The target is a DUF3892 domain-containing protein from Lactobacillaceae.

Target sequence: MSENVFFNPGQAVASSFDYHEAYVAAKIYRQKNNHELLLVQEKGTGKPYYVFDAAATKDNNQPTKNYHLVNRLK

Starting nanobody binder, numbered sequentially along the chain: QVKLQESGGGLVQPGESLTLSCAVSVRLSSLIFIGWYRQAPGKQREMVASILGDHPPYYLDSVKGRFTVSRDNTKNTVKLQMNSLKPEDTAIYYCNADLRVSGRLYEYWGQGTQVTVSS

Folding the sequences together gives this model.
């Protein structure tokens, strides 16, 4: 769990404090869009899980956060 | 490669039961996720029931209390018990799994089995 990825938090397609809920949301979203999804978590205790589209483009002037990659759903 | 083969589909009347089986070509313990999706004509495919690791199963709201997903590690199969079937349950049912290998997830699909509940 050492891979880091950077996304604008506003680009998340789903979030949950529960890993199981986030995983299911990622599976459902990926099935609908046929896109690669990244299930990630922000560093720190009690941080939620987020789901991002791997193709999401970083906005030039939007802040990004550093996330730990938990799962890549291709 | 993981192979998933569904069986148990058929034509039934409302209120009847069916059991779907998914035969898996690798040990079930190798799968982090295994579950059932369905797709009715003209509709998007939807997750019906699934198992993630040791977590309690997930169920689509419209099937809660009627459907039960379970593993049979001895037969290396995953089953979907479908009770109190309704015409709305008519769909092709697909087995789906995620295999974790060296920290990476690989997704696999079966070919599907048709379930038809007469109206």
């Amino acid at each position: 769990m050492s891979e880091n990825v950077f996304f604008n938090p506003g680009q998340a397609v789903a979030s949950s404090f529960d890993y199981h809920e986030a995983y299911v949301a990622a599976k459902i979203y990926r099935q609908k869009n046929n896109h690669e999804l990244l299930l990630v978590q922000e560093k720190g205790t009690g941080k939620p899980y987020y789901v991002f589209d791997a193709a999401a483009t970083k906005d030039n002037n939007q802040p990004t956060k550093n996330y730990h990659l938990v799962n890549r759903l291709k | 490669q993981v192979k998933l083969q569904e069986s148990g589909g058929g034509l039934v009347q409302p209120g009847e039961s069916l059991t779907l089986s998914c035969a898996v070509s690798v040990r079930l313990s190798s799968l982090i996720f295994i579950g059932w999706y369905r797709q009715a004509p003209g509709k998007q495919r939807e997750m019906v029931a699934s198992i993630l690791g040791d977590h309690p199963p997930y169920y689509l709201d419209s099937v809660k209390g009627r459907f039960t997903v379970s593993r049979d590690n001895t037969k290396n199969t995953v089953k979907l018990q479908m009770n109190s079937l309704k015409p709305e349950d008519t769909a092709i049912y697909y087995c789906n799994a995620d295999l974790r290998v060296s920290g990476r997830l690989y997704e696999y699909w079966g070919q599907g089995t048709q379930v038809t509940v007469s109206s």

All structures and effects on binding here are computed, reflecting a model's assessment of the interface rather than any measurement.

Problem: Is tighter or looser binding predicted after G103D in the binder's CDR3?

Solution: Neither, really. G103 has no steady contact, and the aspartate lands near the like-charged target E3. Binder L105 gains packing against target L73, but no net benefit shows, so the starting design remains the current lead.

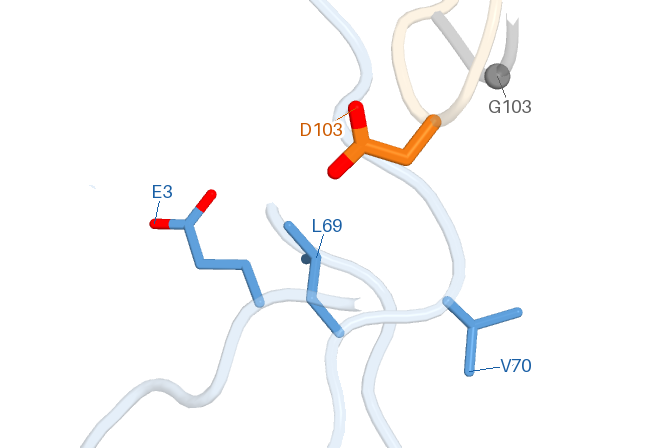
G103D near target E3, L69 and V70, with the old side chain gray, the new one orange and target residues blue. Throughout, dashed lines are the polar contacts of just the one model drawn; only those that persist from model to model count as bonds in the text.

Problem: With L105V in CDR3, how would the binder fare against the current lead?

Solution: Likely on par. Leucine rests against target Y23 and N71. The shorter valine gives up Y23, keeps N71, adds L73 and forms backbone hydrogen bonds with target R72 and K74. Binder I32 now meets Y23. The exchange appears even, and the mutation is not kept.

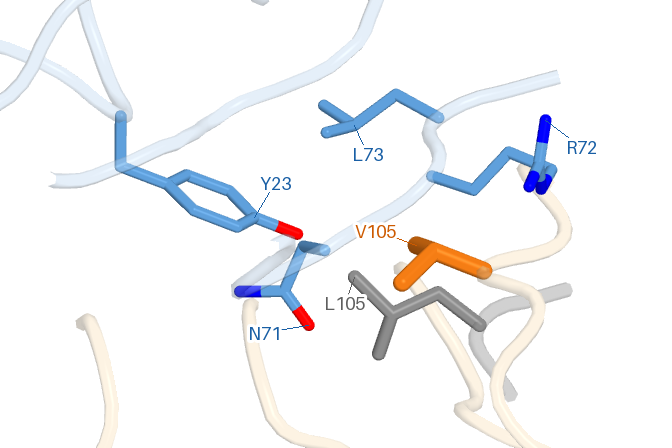
L105V with target Y23, N71, R72 and L73.

Problem: Does the CDR3 variant D98S gain or lose predicted affinity?

Solution: It loses a great deal. D98 hydrogen-bonds to target Y23 and lies against K27 in a salt bridge, both on a helix. With serine, the model cannot place the binder reliably, plausibly because a short, neutral hydroxyl cannot replace the carboxylate.

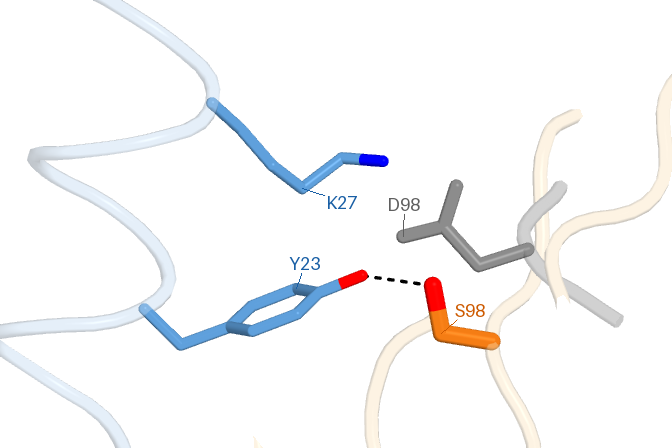
D98S with target Y23 and K27.

Problem: A colleague expects L105F in CDR3 to weaken binding. Does the prediction agree?

Solution: Yes. Leucine fits against target Y23 and N71, whereas phenylalanine leaves the binding arrangement uncertain. Since valine is tolerated, a rigid ring may be too bulky here.

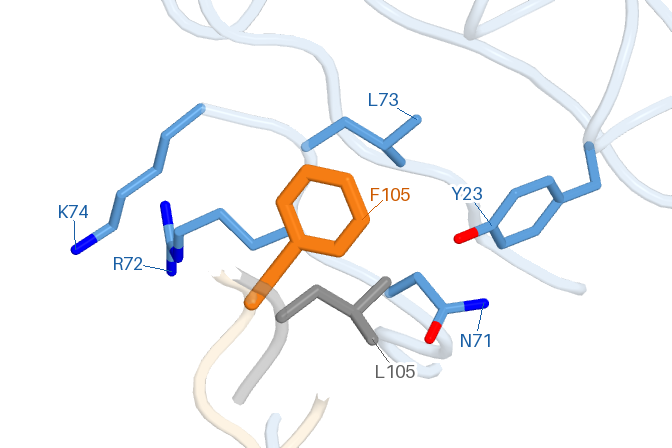
L105F, laid onto the earlier pose, with target Y23 and N71 through K74.

Problem: Would N96R in CDR3 be expected to raise or lower binding?

Solution: Lower it, most likely. N96 hydrogen-bonds to target K27, and the arginine variant has no dependable pose. A long, positive side chain probably sits poorly beside that lysine.

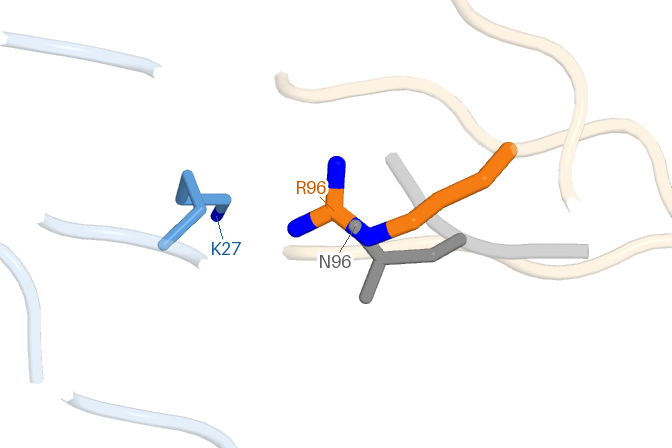
N96R with target K27.

Problem: Does R100Q in CDR3 tighten or loosen the modelled binding?

Solution: Neither. Glutamine preserves the arginine's hydrogen bond to target N71, suggesting that the positive charge is dispensable. Binder L105 picks up target L73, while binder D98 stops packing against target K27. The current lead stays.

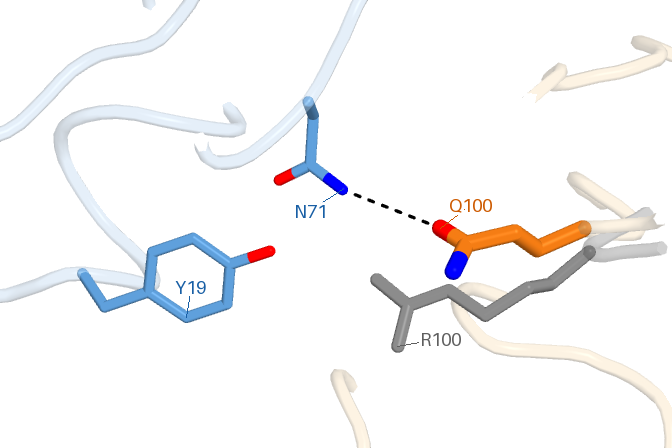
R100Q with target Y19 and N71.

Problem: How would a binder carrying D98I in CDR3 compare with the current lead?

Solution: Likely worse. Isoleucine can supply neither the hydrogen bond to target Y23 nor the salt bridge to K27, and no trustworthy pose emerges. Hydrophobic bulk seems a poor substitute for charge.

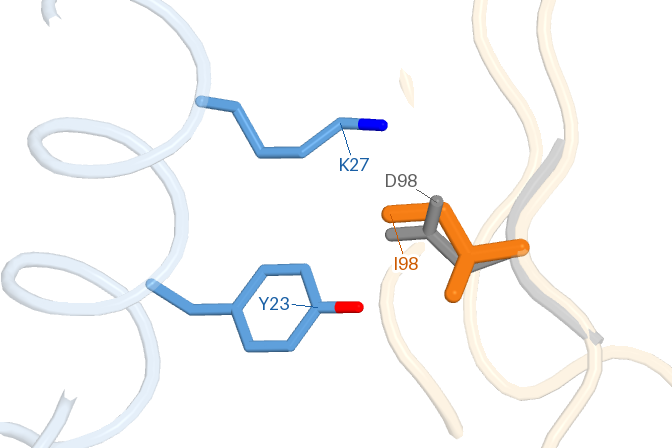
D98I, laid onto the earlier pose, with target Y23 and K27.

Problem: Is affinity predicted to rise or fall with L105Y in CDR3?

Solution: It falls. Leucine's packing on target Y23 and N71 gives way to an unresolved interface. Tyrosine echoes phenylalanine, strengthening the inference that this spot disfavors aromatic rings.

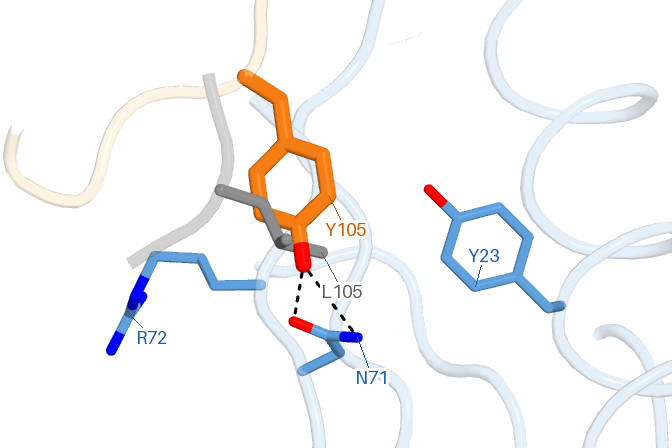
L105Y with target Y23, N71 and R72.

Problem: A colleague suspects that F33V, L52P and L105F, one in each CDR, together weaken binding. Is that the prediction?

Solution: Yes, by a wide margin. In the current lead, F33 covers target Y23 and K27, L52 covers Y19, H20 and Y23, and L105 meets Y23 and N71. The variant cannot be placed with confidence. L105F is unfavorable alone, but the other mutations' shares are unknown.

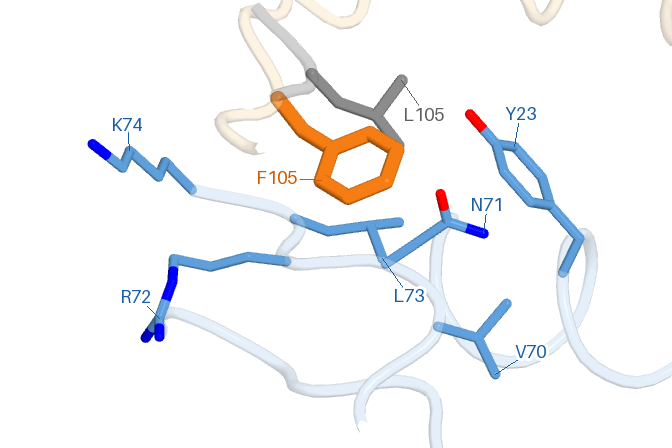
L105F, laid onto the earlier pose, with target Y23 and V70 through K74.

Problem: Should D98L in CDR3 raise or lower predicted binding?

Solution: Lower it sharply. Leucine lacks the groups that bond to target Y23 and K27, and the pose becomes unreliable. Serine, isoleucine and leucine differ in size and polarity, so their shared lack of negative charge is the likely cause.

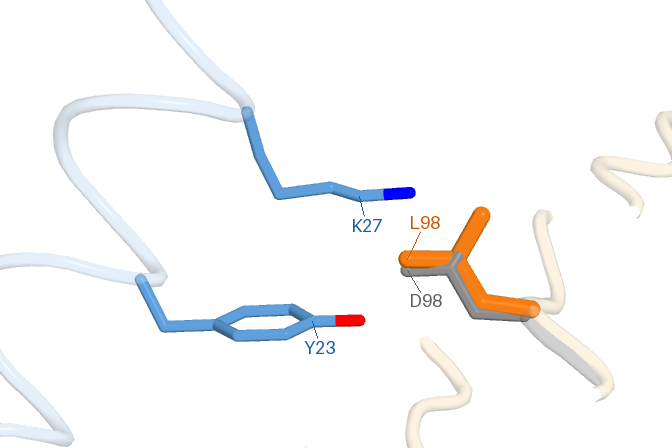
D98L, laid onto the earlier pose, with target Y23 and K27.

Problem: Tighter or looser predicted binding after I32L in CDR1?

Solution: Tighter. Isoleucine only grazes target Y19 and Y23, while leucine, branching farther from the backbone, settles against Y23. CDR3 also engages more: binder R104 meets target R72, and binder L105 adds packing on target L73 and a backbone hydrogen bond to R72. This variant becomes the current lead.

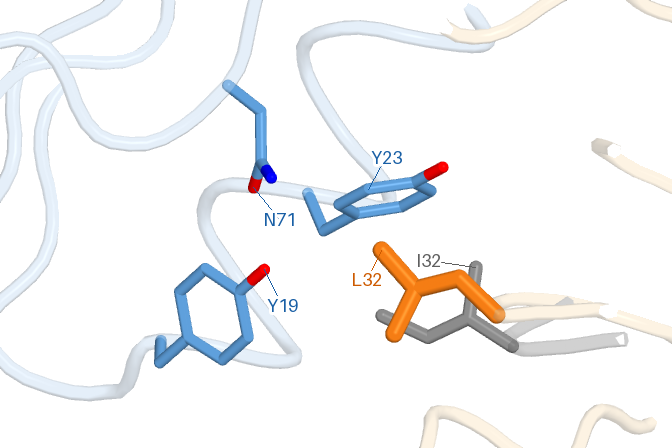
I32L with target Y19, Y23 and N71.

Problem: How would the binder fare with F33L, L52Y and L105M, spread across its CDRs?

Solution: Likely far worse. F33, L52 and L105 all touch target Y23 in the current lead, and L105 also holds the stretch from N71 to K74. The variant yields no credible pose. Reshaping so much around Y23 may spoil the fit, though no single mutation can be blamed.

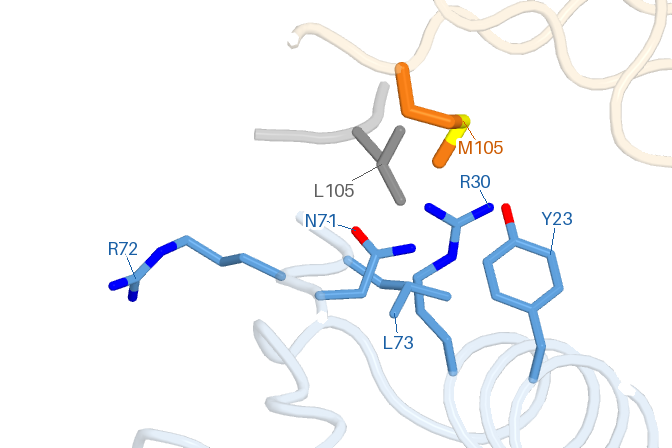
L105M with target Y23, R30 and N71 through L73.

Problem: With L32 in place, does G103D in CDR3 gain or lose predicted affinity?

Solution: Neither. Glycine just brushes target R72, and aspartate again approaches the negative target E3 with no evident benefit. The mutation is set aside.

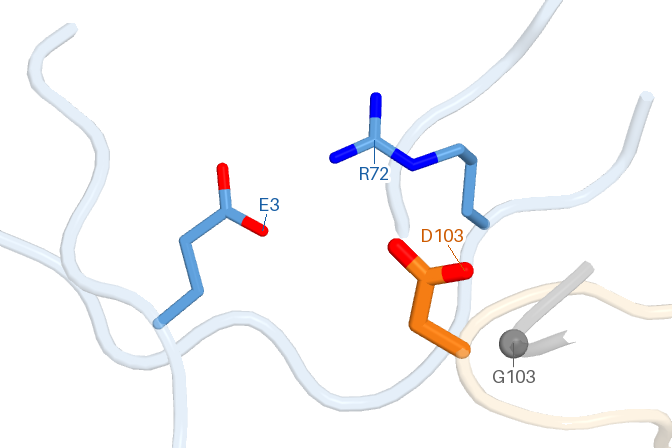
G103D with target E3 and R72.

Problem: A colleague thinks S50L and P56N in CDR2, with Y106F in CDR3, will weaken binding. Does the model concur?

Solution: Yes, emphatically. Beforehand, S50 skims target H20 and V24, the P56 backbone hydrogen-bonds to H20, and Y106 rests on K74. Afterward, the pose is uncertain. Crowding at 50 or a loosened loop at 56 could contribute, but the effects cannot be separated.

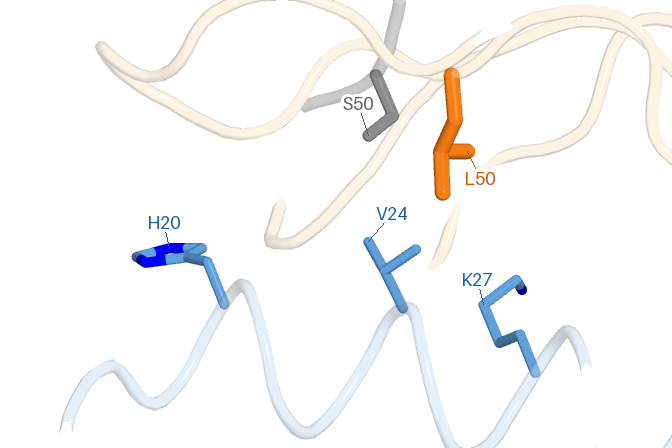
S50L with target H20, V24 and K27.

Problem: Would L32M in CDR1, with D98G and G103S in CDR3, be expected to raise or lower binding?

Solution: Lower it greatly. The mutations alter L32, which packs on target Y23, remove D98's bonding to Y23 and K27, and replace a glycine that hardly contacts target R72. No reliable complex forms in the model. Losing aspartate could suffice, given earlier variants, though it is not isolated here.

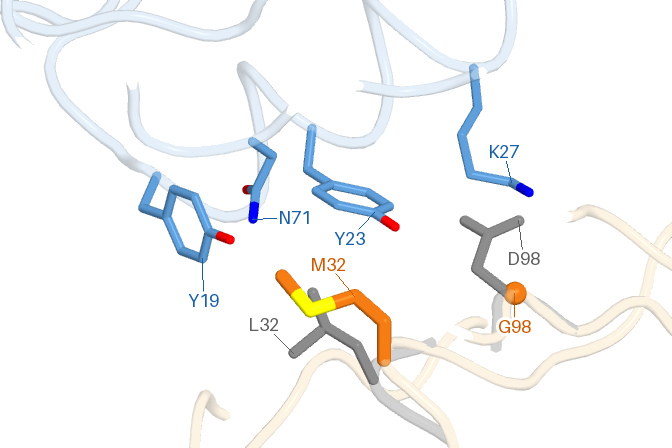
L32M and D98G, laid onto the earlier pose, with target Y19, Y23, K27 and N71.

Problem: Is binding predicted to be tighter or looser with H55Y in CDR2 plus G103D and L105V in CDR3?

Solution: Tighter. Histidine touches target Y19, while the larger tyrosine spans Y19 and H20, although binder P56 loses its hydrogen bond to H20. D103 gains a backbone hydrogen bond with target R72 despite the nearby E3. V105 releases target Y23 but keeps its hold on N71 through K74. G103D and L105V were each neutral alone, and H55Y is untested alone, so the gain may come from tyrosine or from the combination. All three enter the current lead.

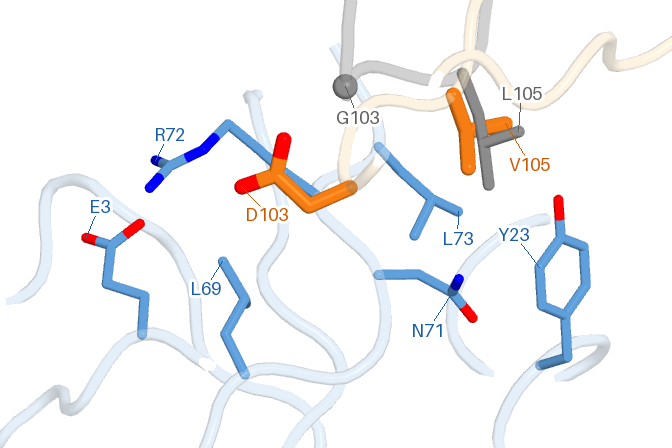
L105V and G103D with target E3, Y23, L69 and N71 through L73.

Problem: With F33W in CDR1 and L52I and Y58N in CDR2, how would the binder compare with the current lead?

Solution: Likely much worse. The binder shifts on the target helix. Position 33 trades target Y23 for I28, position 52 leaves Y19, H20 and Y23 for V24, and position 58 moves from V24 to I28. Binder L32 gains target Y19 and H20, but binder R45, M47 and Y55 lose contacts. Uncovering Y23 may be costly, though the blame cannot be divided.

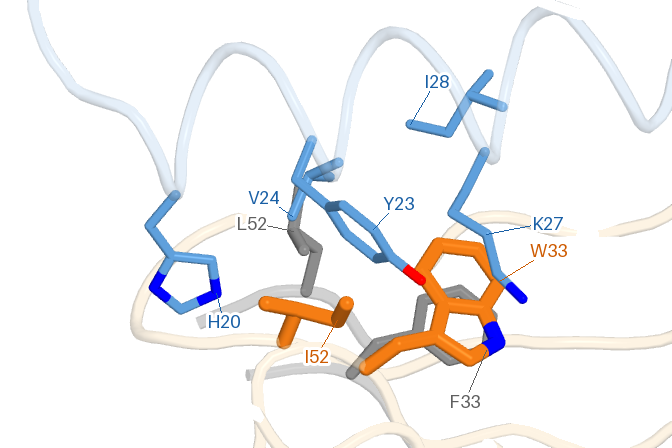
F33W and L52I with target H20, Y23, V24, K27 and I28, the old binder laid onto the new pose.

Problem: Does the CDR3 variant R104E gain or lose predicted affinity?

Solution: It gains. Arginine presses against target R72 and K74, both positive like itself. Glutamate keeps the K74 packing and presumably relieves repulsion, though no salt bridge appears. Binder D103 adds packing on target L69, and in the framework, M47 gains a backbone hydrogen bond to target Q31 as R45 stops packing there. R104E joins the current lead.

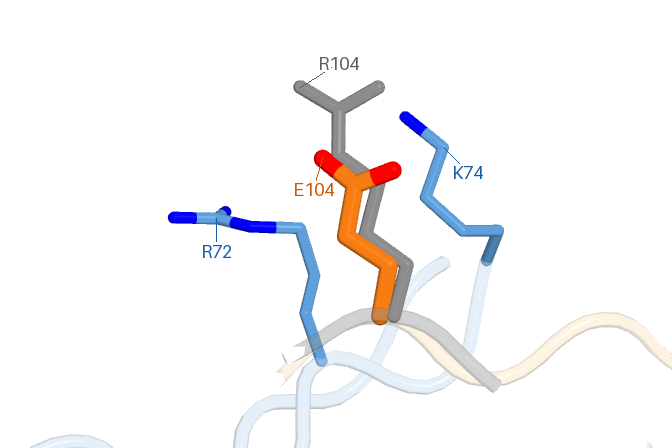
R104E with target R72 and K74.

Problem: A colleague expects D103N in CDR3 to bind more poorly. Is that predicted?

Solution: No, binding is comparable. Asparagine keeps the backbone hydrogen bond with target R72 and removes the like-charge pairing with E3, but loses packing on L69. These effects may cancel, and D103 stays.

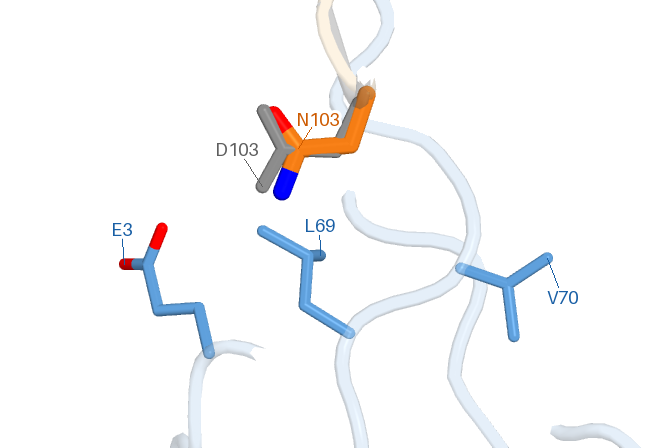
D103N with target E3, L69 and V70.

The best design carries I32L, H55Y, G103D, R104E and L105V. Its modelled interface is confident, and it is predicted to bind far better than the start.

Final sequence: QVKLQESGGGLVQPGESLTLSCAVSVRLSSLLFIGWYRQAPGKQREMVASILGDYPPYYLDSVKGRFTVSRDNTKNTVKLQMNSLKPEDTAIYYCNADLRVSDEVYEYWGQGTQVTVSS

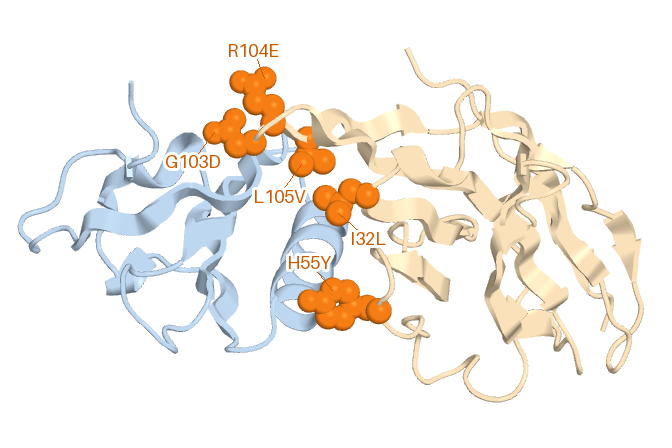
The final complex, with the target pale blue, the binder pale orange and side chains that differ from the start as orange spheres.

The predictions favor a binder that covers the target helix around Y19, H20, Y23 and V24 with hydrophobic and aromatic side chains: L32, F33, L52, Y55 and Y58, backed by framework M47. Of these, only leucine at 32 is supported by a single mutation. Target K27 wants negative or polar partners, above all binder D98, with N96 and E107 alongside.

Along target N71 to K74, the predictions favor backbone hydrogen bonds from binder 103 and 105, aspartate or asparagine at 103, glutamate over arginine at 104, and valine or leucine at 105. They disfavor replacing D98, putting arginine at 96, placing aromatic rings at 105, and changing F33 and L52 together.